# Mutating a minibinder against Hsp15

The target was the ribosome-associated heat shock protein Hsp15 from Caulobacteraceae.

Target sequence: MSDLGLMATSASCRVDVWLWRARFVKTRSLAAALVERGAVRLTHQGRQVRLDKPSRCVHPGDSLVFSLNERITAVRIEALGERRGPPSEARALYSPLDVVDPG

Starting minibinder: SEKEIEKRLKEMLSQGTVPIKELKKFLEEVLEKHRPAARRVWEILYYMFAGVSERMEEVLKNFKEGIDQ

This is the structural model for those sequences.
């Protein structure tokens, strides 16, 4: 396994950058503000945490739940992306969080 | 039916982003016209959205109170 394999196991993207790449917010500053006010919940490996630092990293397989502009969003991160691309590229970065049968 | 109401909830959430007003309207309909499905809807929403914001906590709390009446 090359060094890329080790980077993939630790591969991450700042949550504020990811929210911006996924086109949930128009600017990175707005994404950072959303995270700083405690409006974003992350689930990583089954553990839920309310984020407070925009630099907190996210990984494929994580879920994000947040509220913005009188809307609620619940998604699973599918990819980290490389840039803020067109809307179709942004939609490929996530999928709707499946409605889970809690029992 | 409960299955149909669950399907409608899943379809609403399938875009990943939902206006809270639309969700509130759906919950009011469930309590008024589809009450047997209400507990199932609450369980799904609580699992997904509990703690996400004060606004959403208020929505969930009001819905639960309606179920318990």
């Amino acid at each position: 396994m090359s060094d890329l394999g080790l980077m993939a196991t630790s591969a991450s993207c700042r949550v504020d950058v990811w929210l911006w790449r996924a086109r949930f917010v128009k600017t990175r500053s707005l994404a950072a503000a959303l995270v700083e006010r405690g409006a974003v919940r992350l689930t990583h490996q089954g553990r839920q945490v309310r984020l407070d630092k925009p630099s907190r990293c996210v990984h494929p397989g994580d879920s994000l739940v947040f509220s913005l502009n009188e809307r609620i969003t619940a998604v699973r991160i599918e990819a980290l992306g490389e840039r803020r691309g067109p809307p179709s590229e942004a939609r490929a970065l996530y999928s709707p969080l499946d409605v889970v049968d809690p029992g | 039916s409960e299955k149909e109401i669950e399907k409608r909830l899943k379809e609403m959430l399938s875009q990943g982003t939902v206006p809270i007003k639309e969700l509130k309207k759906f919950l009011e309909e469930v309590l008024e016209k589809h009450r047997p499905a209400a507990r199932r809807v609450w369980e799904i929403l609580y699992y997904m959205f509990a703690g996400v914001s004060e606004r959403m906590e208020e929505v969930l709390k009001n819905f639960k109170e309606g179920i318990d009446q």

All structures and binding changes here were predicted by a computational model, not measured.

## 1. I20→T and F49→M

The first design combined I20→T in the binder's helix 2 with F49→M in helix 3, and computed binding went down. I20 had rested against target E70, R71 and I72. Threonine kept the backbone hydrogen bond to E70 and added another, but gave up that packing. M49 still reached target V65 and I72, though no longer A74. Thinner hydrophobic contact at either site could have been responsible. The starting sequence remained the working design.

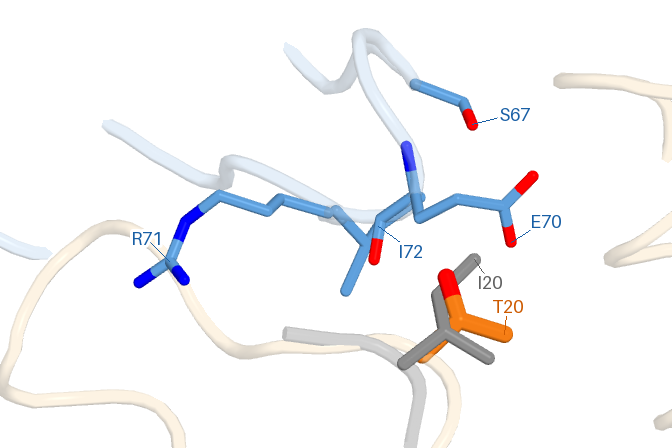
I20→T beside target E70, R71 and I72, with the old side chain gray, the new one orange and target residues blue. Only one of the repeated predictions is pictured each time, with dashes for its possible hydrogen bonds; the text goes by what most predictions agree on, which may be fewer bonds.

## 2. I20→R and Y47→S

Pairing I20→R with Y47→S in helix 3 had a negative predicted effect. R20 formed a salt bridge with target E70 but lacked isoleucine's contacts with R71 and I72. Y47 had lain against target V100 and P102, whereas serine only grazed R41 and Q48. The new charge pair apparently did not make up for the lost packing.

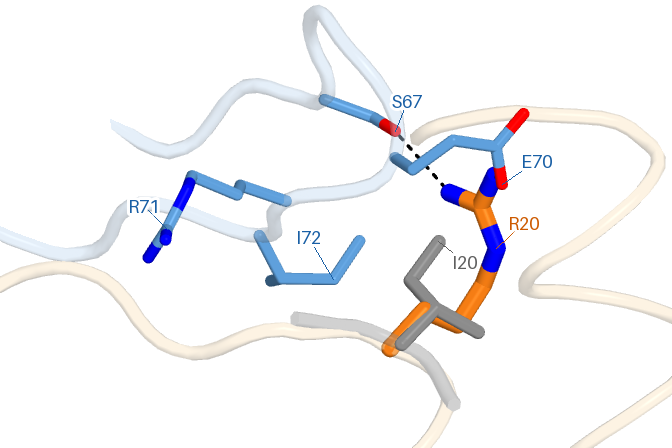
I20→R with target S67, E70, R71 and I72.

## 3. Y47→F

On its own, Y47→F left computed binding about the same and was not kept. Phenylalanine held on to target P102 but not V100. Elsewhere, binder M48 lost its backbone hydrogen bond to target R41, while binder R55 gained packing against target E70. The tyrosine hydroxyl seemed to contribute little here.

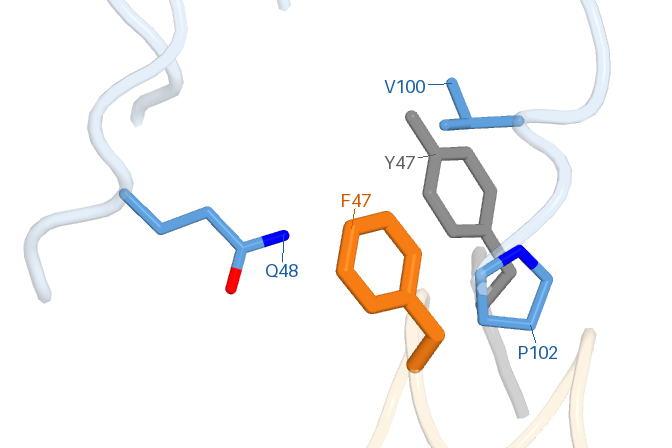
Y47→F near target Q48, V100 and P102.

## 4. I44→V

The helix 3 mutation I44→V scored about level with the working design, which stayed in place. Valine is one carbon smaller, yet it still met target V99. The salt bridge from binder R40 to target D101 disappeared, as did the hydrogen bond from binder M48 to target R41, suggesting that neither was critical.

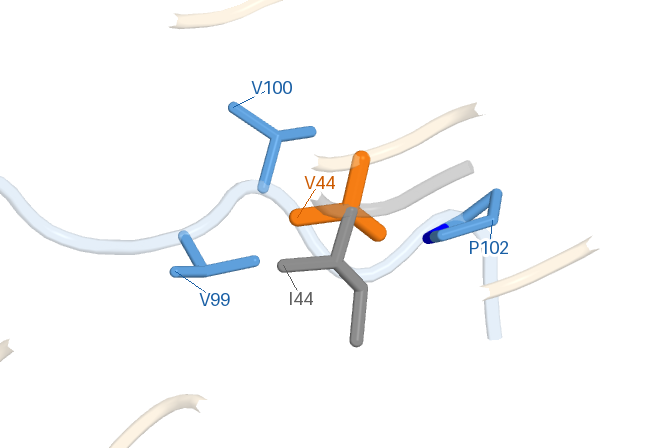
I44→V alongside target V99, V100 and P102.

## 5. V52→A and S53→H

V52→A and S53→H, in the loop after helix 3, made no appreciable difference to predicted binding and were dropped. Alanine retained valine's contact with target V65 but fell short of F66. Histidine settled against target A39 and S67, where serine had only brushed S67. A loss at one position may have cancelled a gain at the next.

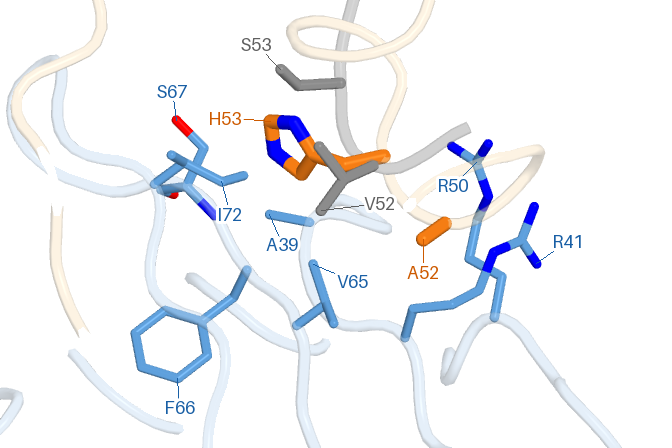
V52→A and S53→H among target A39, V65, F66 and S67.

## 6. T17→Q

With T17→Q in the binder's strand, the design was predicted to bind more weakly. Threonine had leaned on target R71 and hydrogen-bonded to T73. Glutamine did neither and simply lay against T73. Binder G16 and V18, on either side, paired with the target backbone, so threonine probably suited this spot in two ways: its branched shape favors strands, and its hydroxyl sits close to the main chain.

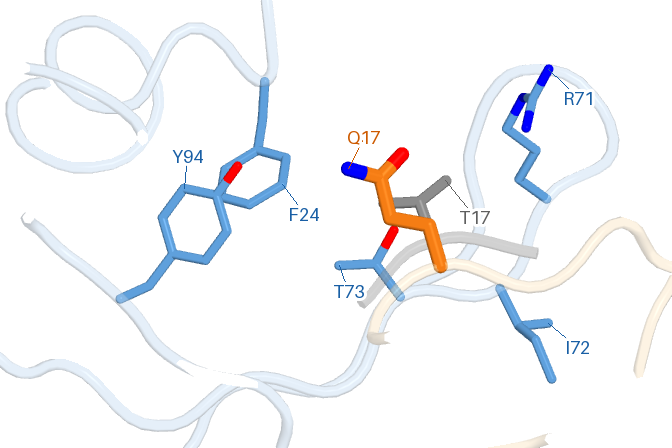
T17→Q opposite target R71, I72 and T73.

## 7. T17→M and M56→N

Next came T17→M with M56→N in helix 4, which scored below the working design. M17 preserved the contact with target R71 but not the hydrogen bond to T73. N56 still touched target I72, now placing a polar amide against a hydrophobic side chain, and binder F49 lost contact with target A74. The missing T73 bond echoed design 6, although either mutation could have contributed.

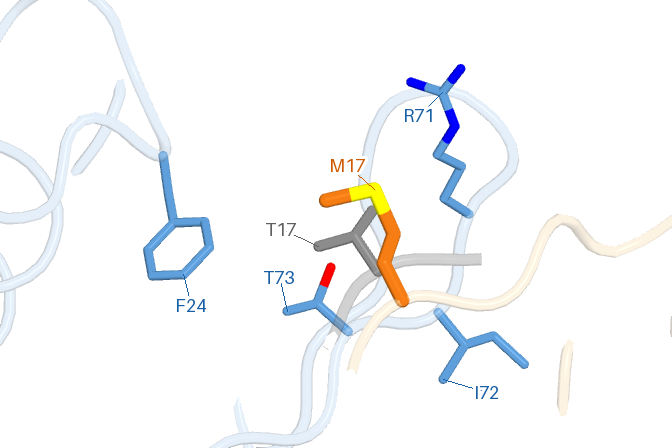
T17→M with target F24, R71, I72 and T73.

## 8. A50→Y and V52→F

A50→Y and V52→F put two aromatic rings into the loop after helix 3, and the predicted effect was negative. Y50 made the same backbone hydrogen bond to target R41 as alanine had. F52 kept target V65 and F66 and added R41, S67 and I72. These broader contacts did not explain the decline, though crowding of the loop was one possibility.

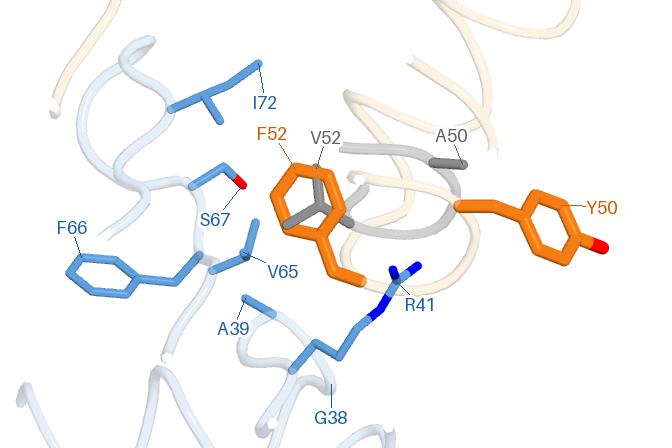
A50→Y and V52→F near target R41, V65, F66, S67 and I72.

## 9. T17→Y and V52→Y

The design carrying T17→Y in the strand and V52→Y in the loop was expected to be a far weaker binder. It could not be placed reliably on the target, so its new contacts were unknown. T17 had engaged target R71 and T73, and V52 had covered target V65 and F66. Two bulky rings may have been too much for sites previously filled by compact, branched residues.

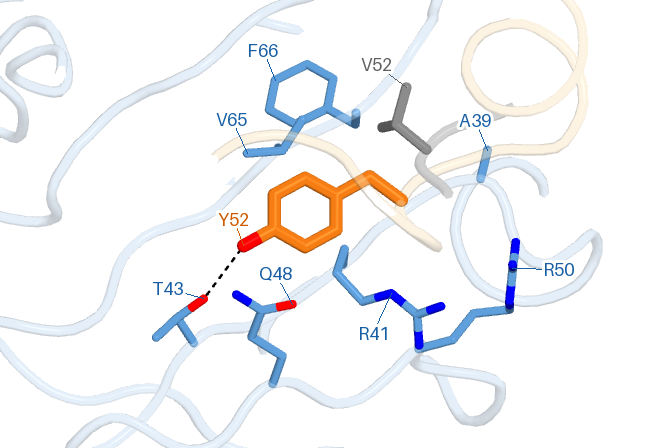
V52→Y with target R41, R50, V65 and F66.

## 10. V18→D and P19→K

After the strand mutations V18→D and P19→K, computed binding fell sharply. Again, no trustworthy bound arrangement emerged. V18 had paired backbone to backbone with target I72, while P19 had only skimmed target E70 and R71. Aspartate is charged and a poor strand former, so it may have disrupted the pairing, but losing proline's rigidity could also have mattered.

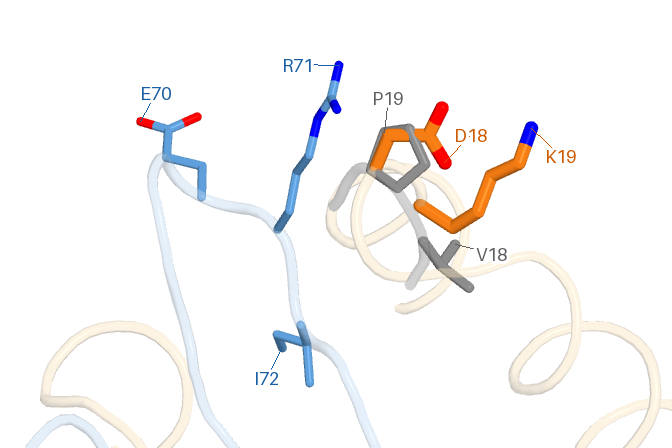
V18→D and P19→K beside target E70, R71 and I72.

## 11. S53→N and M56→L

Combining S53→N in the loop with M56→L in helix 4 had an essentially neutral predicted effect, and neither was retained. N53 hydrogen-bonded to target S67 and the backbone of A39, where serine had made almost no contact. L56 kept target I72 and added S67, while binder V52 lost target F66. New hydrogen bonds often bring little net gain, because polar groups must give up water to form them.

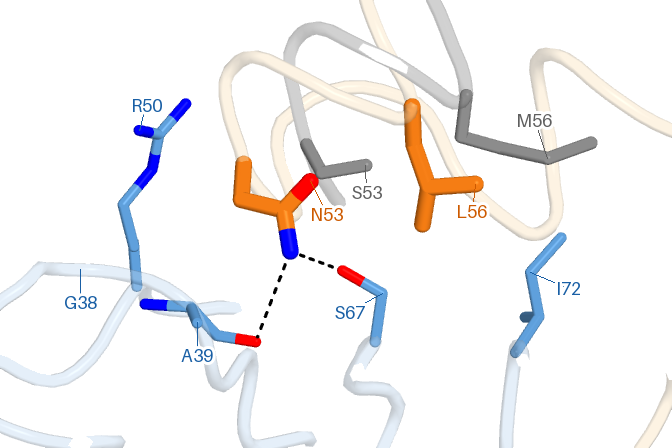
S53→N and M56→L near target A39, S67 and I72.

## 12. I20→E and A50→S

With I20→E in helix 2 and A50→S in the loop, computed binding went up, and this became the working design. E20 gave up contact with target I72 but gained a hydrogen bond to S67, while keeping the backbone bond to E70 and the packing against E70 and R71. S50 preserved the backbone bond to target R41, and binder P19 came to rest on target R71. The S67 bond may have helped, or serine may have suited the loop better, but the two were not tested separately.

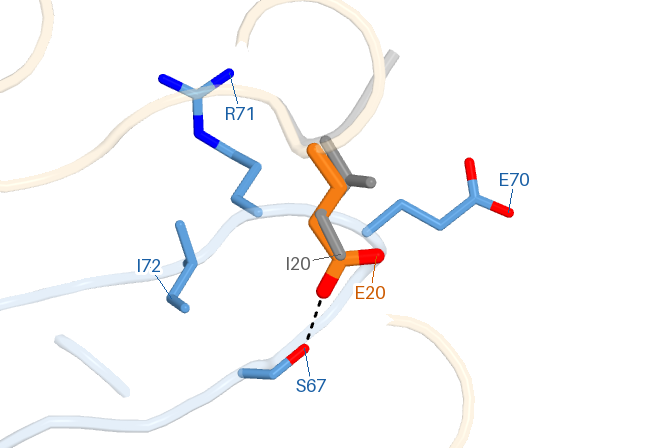
I20→E with target S67, E70, R71 and I72.

## 13. G16→K and S50→G

G16→K, just before the strand, and S50→G in the later loop together scored below the new working design. K16 kept the backbone bond to target A74, added contacts with F24, V75 and Y94, and hydrogen-bonded to Y94. G50 still bonded to target R41, but binder M48 no longer did. Since contacts were mostly gained, the cost may have lain in the backbone: glycine can adopt angles that lysine disfavors at 16, and it could have loosened the loop at 50.

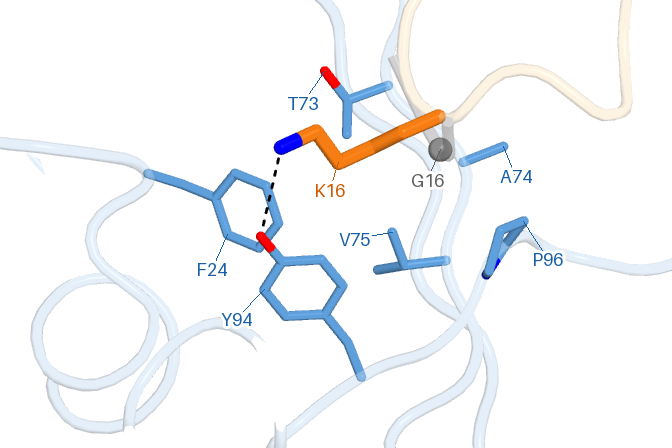
G16→K among target F24, A74, V75 and Y94.

## 14. S14→M and G51→Y

S14→M in helix 1 and G51→Y in the loop after helix 3 had a strongly negative predicted effect. Like serine, M14 made only glancing contact around target P96. G51 had hydrogen-bonded through its backbone to target R50, whereas tyrosine lost that bond and hardly engaged G38, R41 or R50. A loop shape that depended on glycine seemed the likelier explanation, though G51→Y was never tried alone.

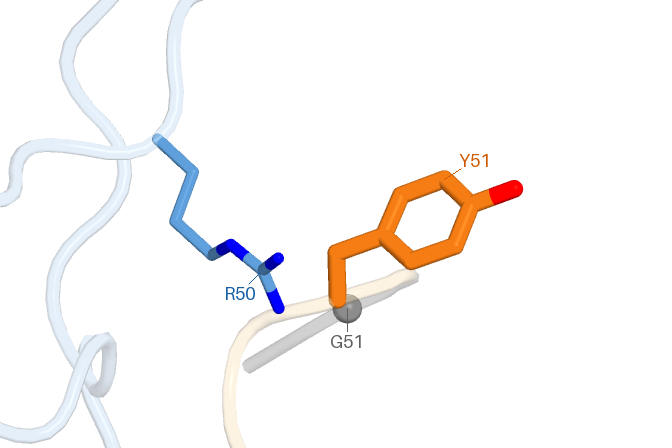
G51→Y next to target R50.

## 15. E20→I and Y47→K

E20→I restored the original helix 2 residue while Y47→K changed helix 3, and the result was predicted to bind more tightly. Both were carried into the working design. I20 traded the hydrogen bond to target S67 for renewed packing against I72, and binder T17 gained a bond to the I72 backbone.

In the previous working design, Y47 had rested on target Q48 and made backbone hydrogen bonds with R41 and Q48. Lysine scarcely reached either, so its contacts did not account for the gain. With both positions changing at once, this design also did not establish that isoleucine was better than glutamate at 20.

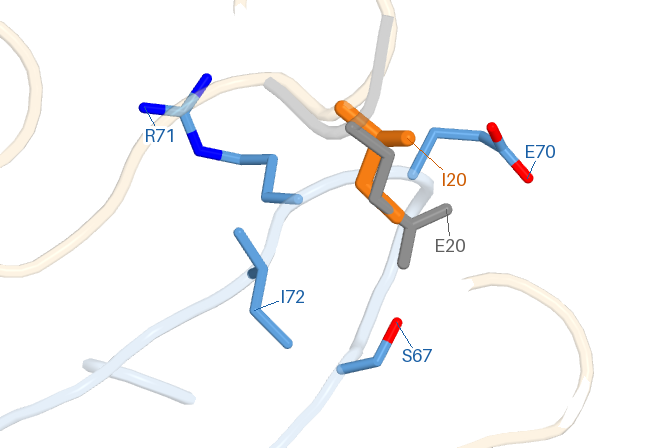
E20→I beside target S67, E70, R71 and I72.

## 16. G16→Q

The single loop mutation G16→Q lowered computed binding. Glutamine maintained the backbone bond to target A74 and added contacts with V75, Y94 and P96. Next door, binder T17 lost hydrogen bonds to target R71 and the I72 backbone, along with its packing against T73. As in design 13, a side chain at 16 gained contacts in a design that lost ground, supporting the inference that this entry to the strand preferred glycine.

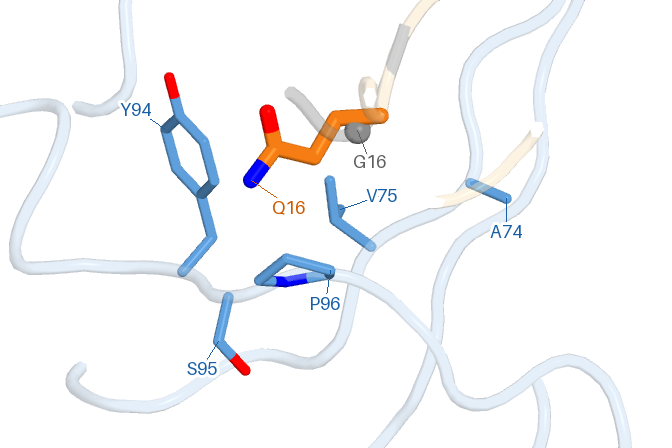
G16→Q near target A74, V75, Y94 and P96.

## 17. L27→S

L27→S in helix 2 scored above the working design and was kept. Neither leucine nor serine made any lasting contact with the target. Binder V52 gained packing against target R41, and binder T17 against target R71. T17 also lost the same interactions as in design 16, which had the opposite outcome, so those losses were a poor guide. A subtle shift in the binder's fold was possible, but the contacts offered no clear explanation.

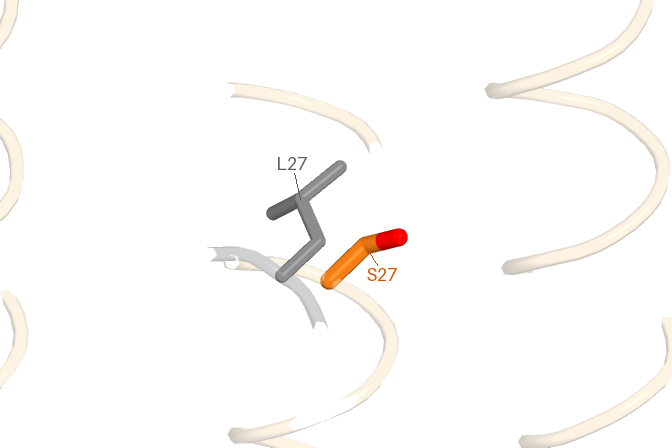
L27→S, with no target residue near enough to be drawn.

## The final design

Design 17 was the best overall and was expected to be a far stronger binder than the start, with a confidently predicted interface. It carried L27→S, Y47→K and A50→S, position 20 having returned to isoleucine.

Final sequence: SEKEIEKRLKEMLSQGTVPIKELKKFSEEVLEKHRPAARRVWEILYKMFSGVSERMEEVLKNFKEGIDQ

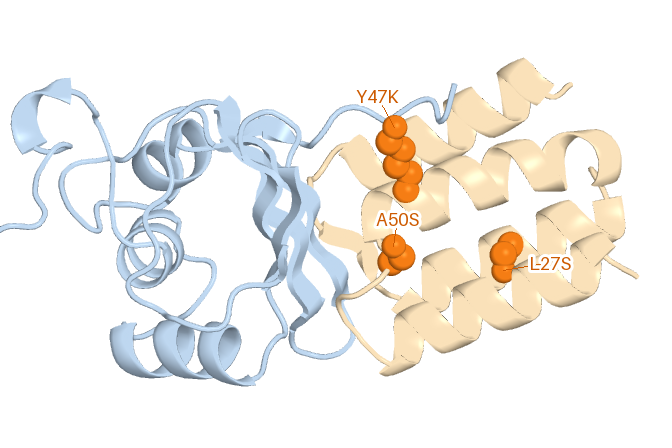
The whole final complex, with the target pale blue, the binder pale orange and the side chains that differ from the start as orange spheres.

## What Hsp15 wants from a binder

The predictions favored a short binder segment paired with the target backbone, joining binder G16, V18 and I20 to target A74, I72 and E70, respectively. They preferred glycine at 16 and threonine at 17, with its hydrogen bond to target T73, and a strand-forming residue looked safest at 18. At 20, isoleucine and glutamate both appeared in improved designs, and both kept contact with target R71.

Beside that strand, the favored designs covered the hydrophobic patch around target V65 and I72 with an aromatic F49, a compact V52 and a nonpolar M56. The small loop residues S50 and G51 made backbone bonds to target R41 and R50. Binder K10, I44 and M48 gathered around target V99, and binder R55 paired with target E70. There was room for variation at binder positions 44 and 53, and 47 did not need a ring.

The predictions argued against replacing G16 or T17. Less directly, because the mutations came in pairs, they also disfavored charges at 18 and 19 and aromatic rings across 50 to 52. Preserving the strand pairing and a compact loop was a better guide to computed binding than adding contacts.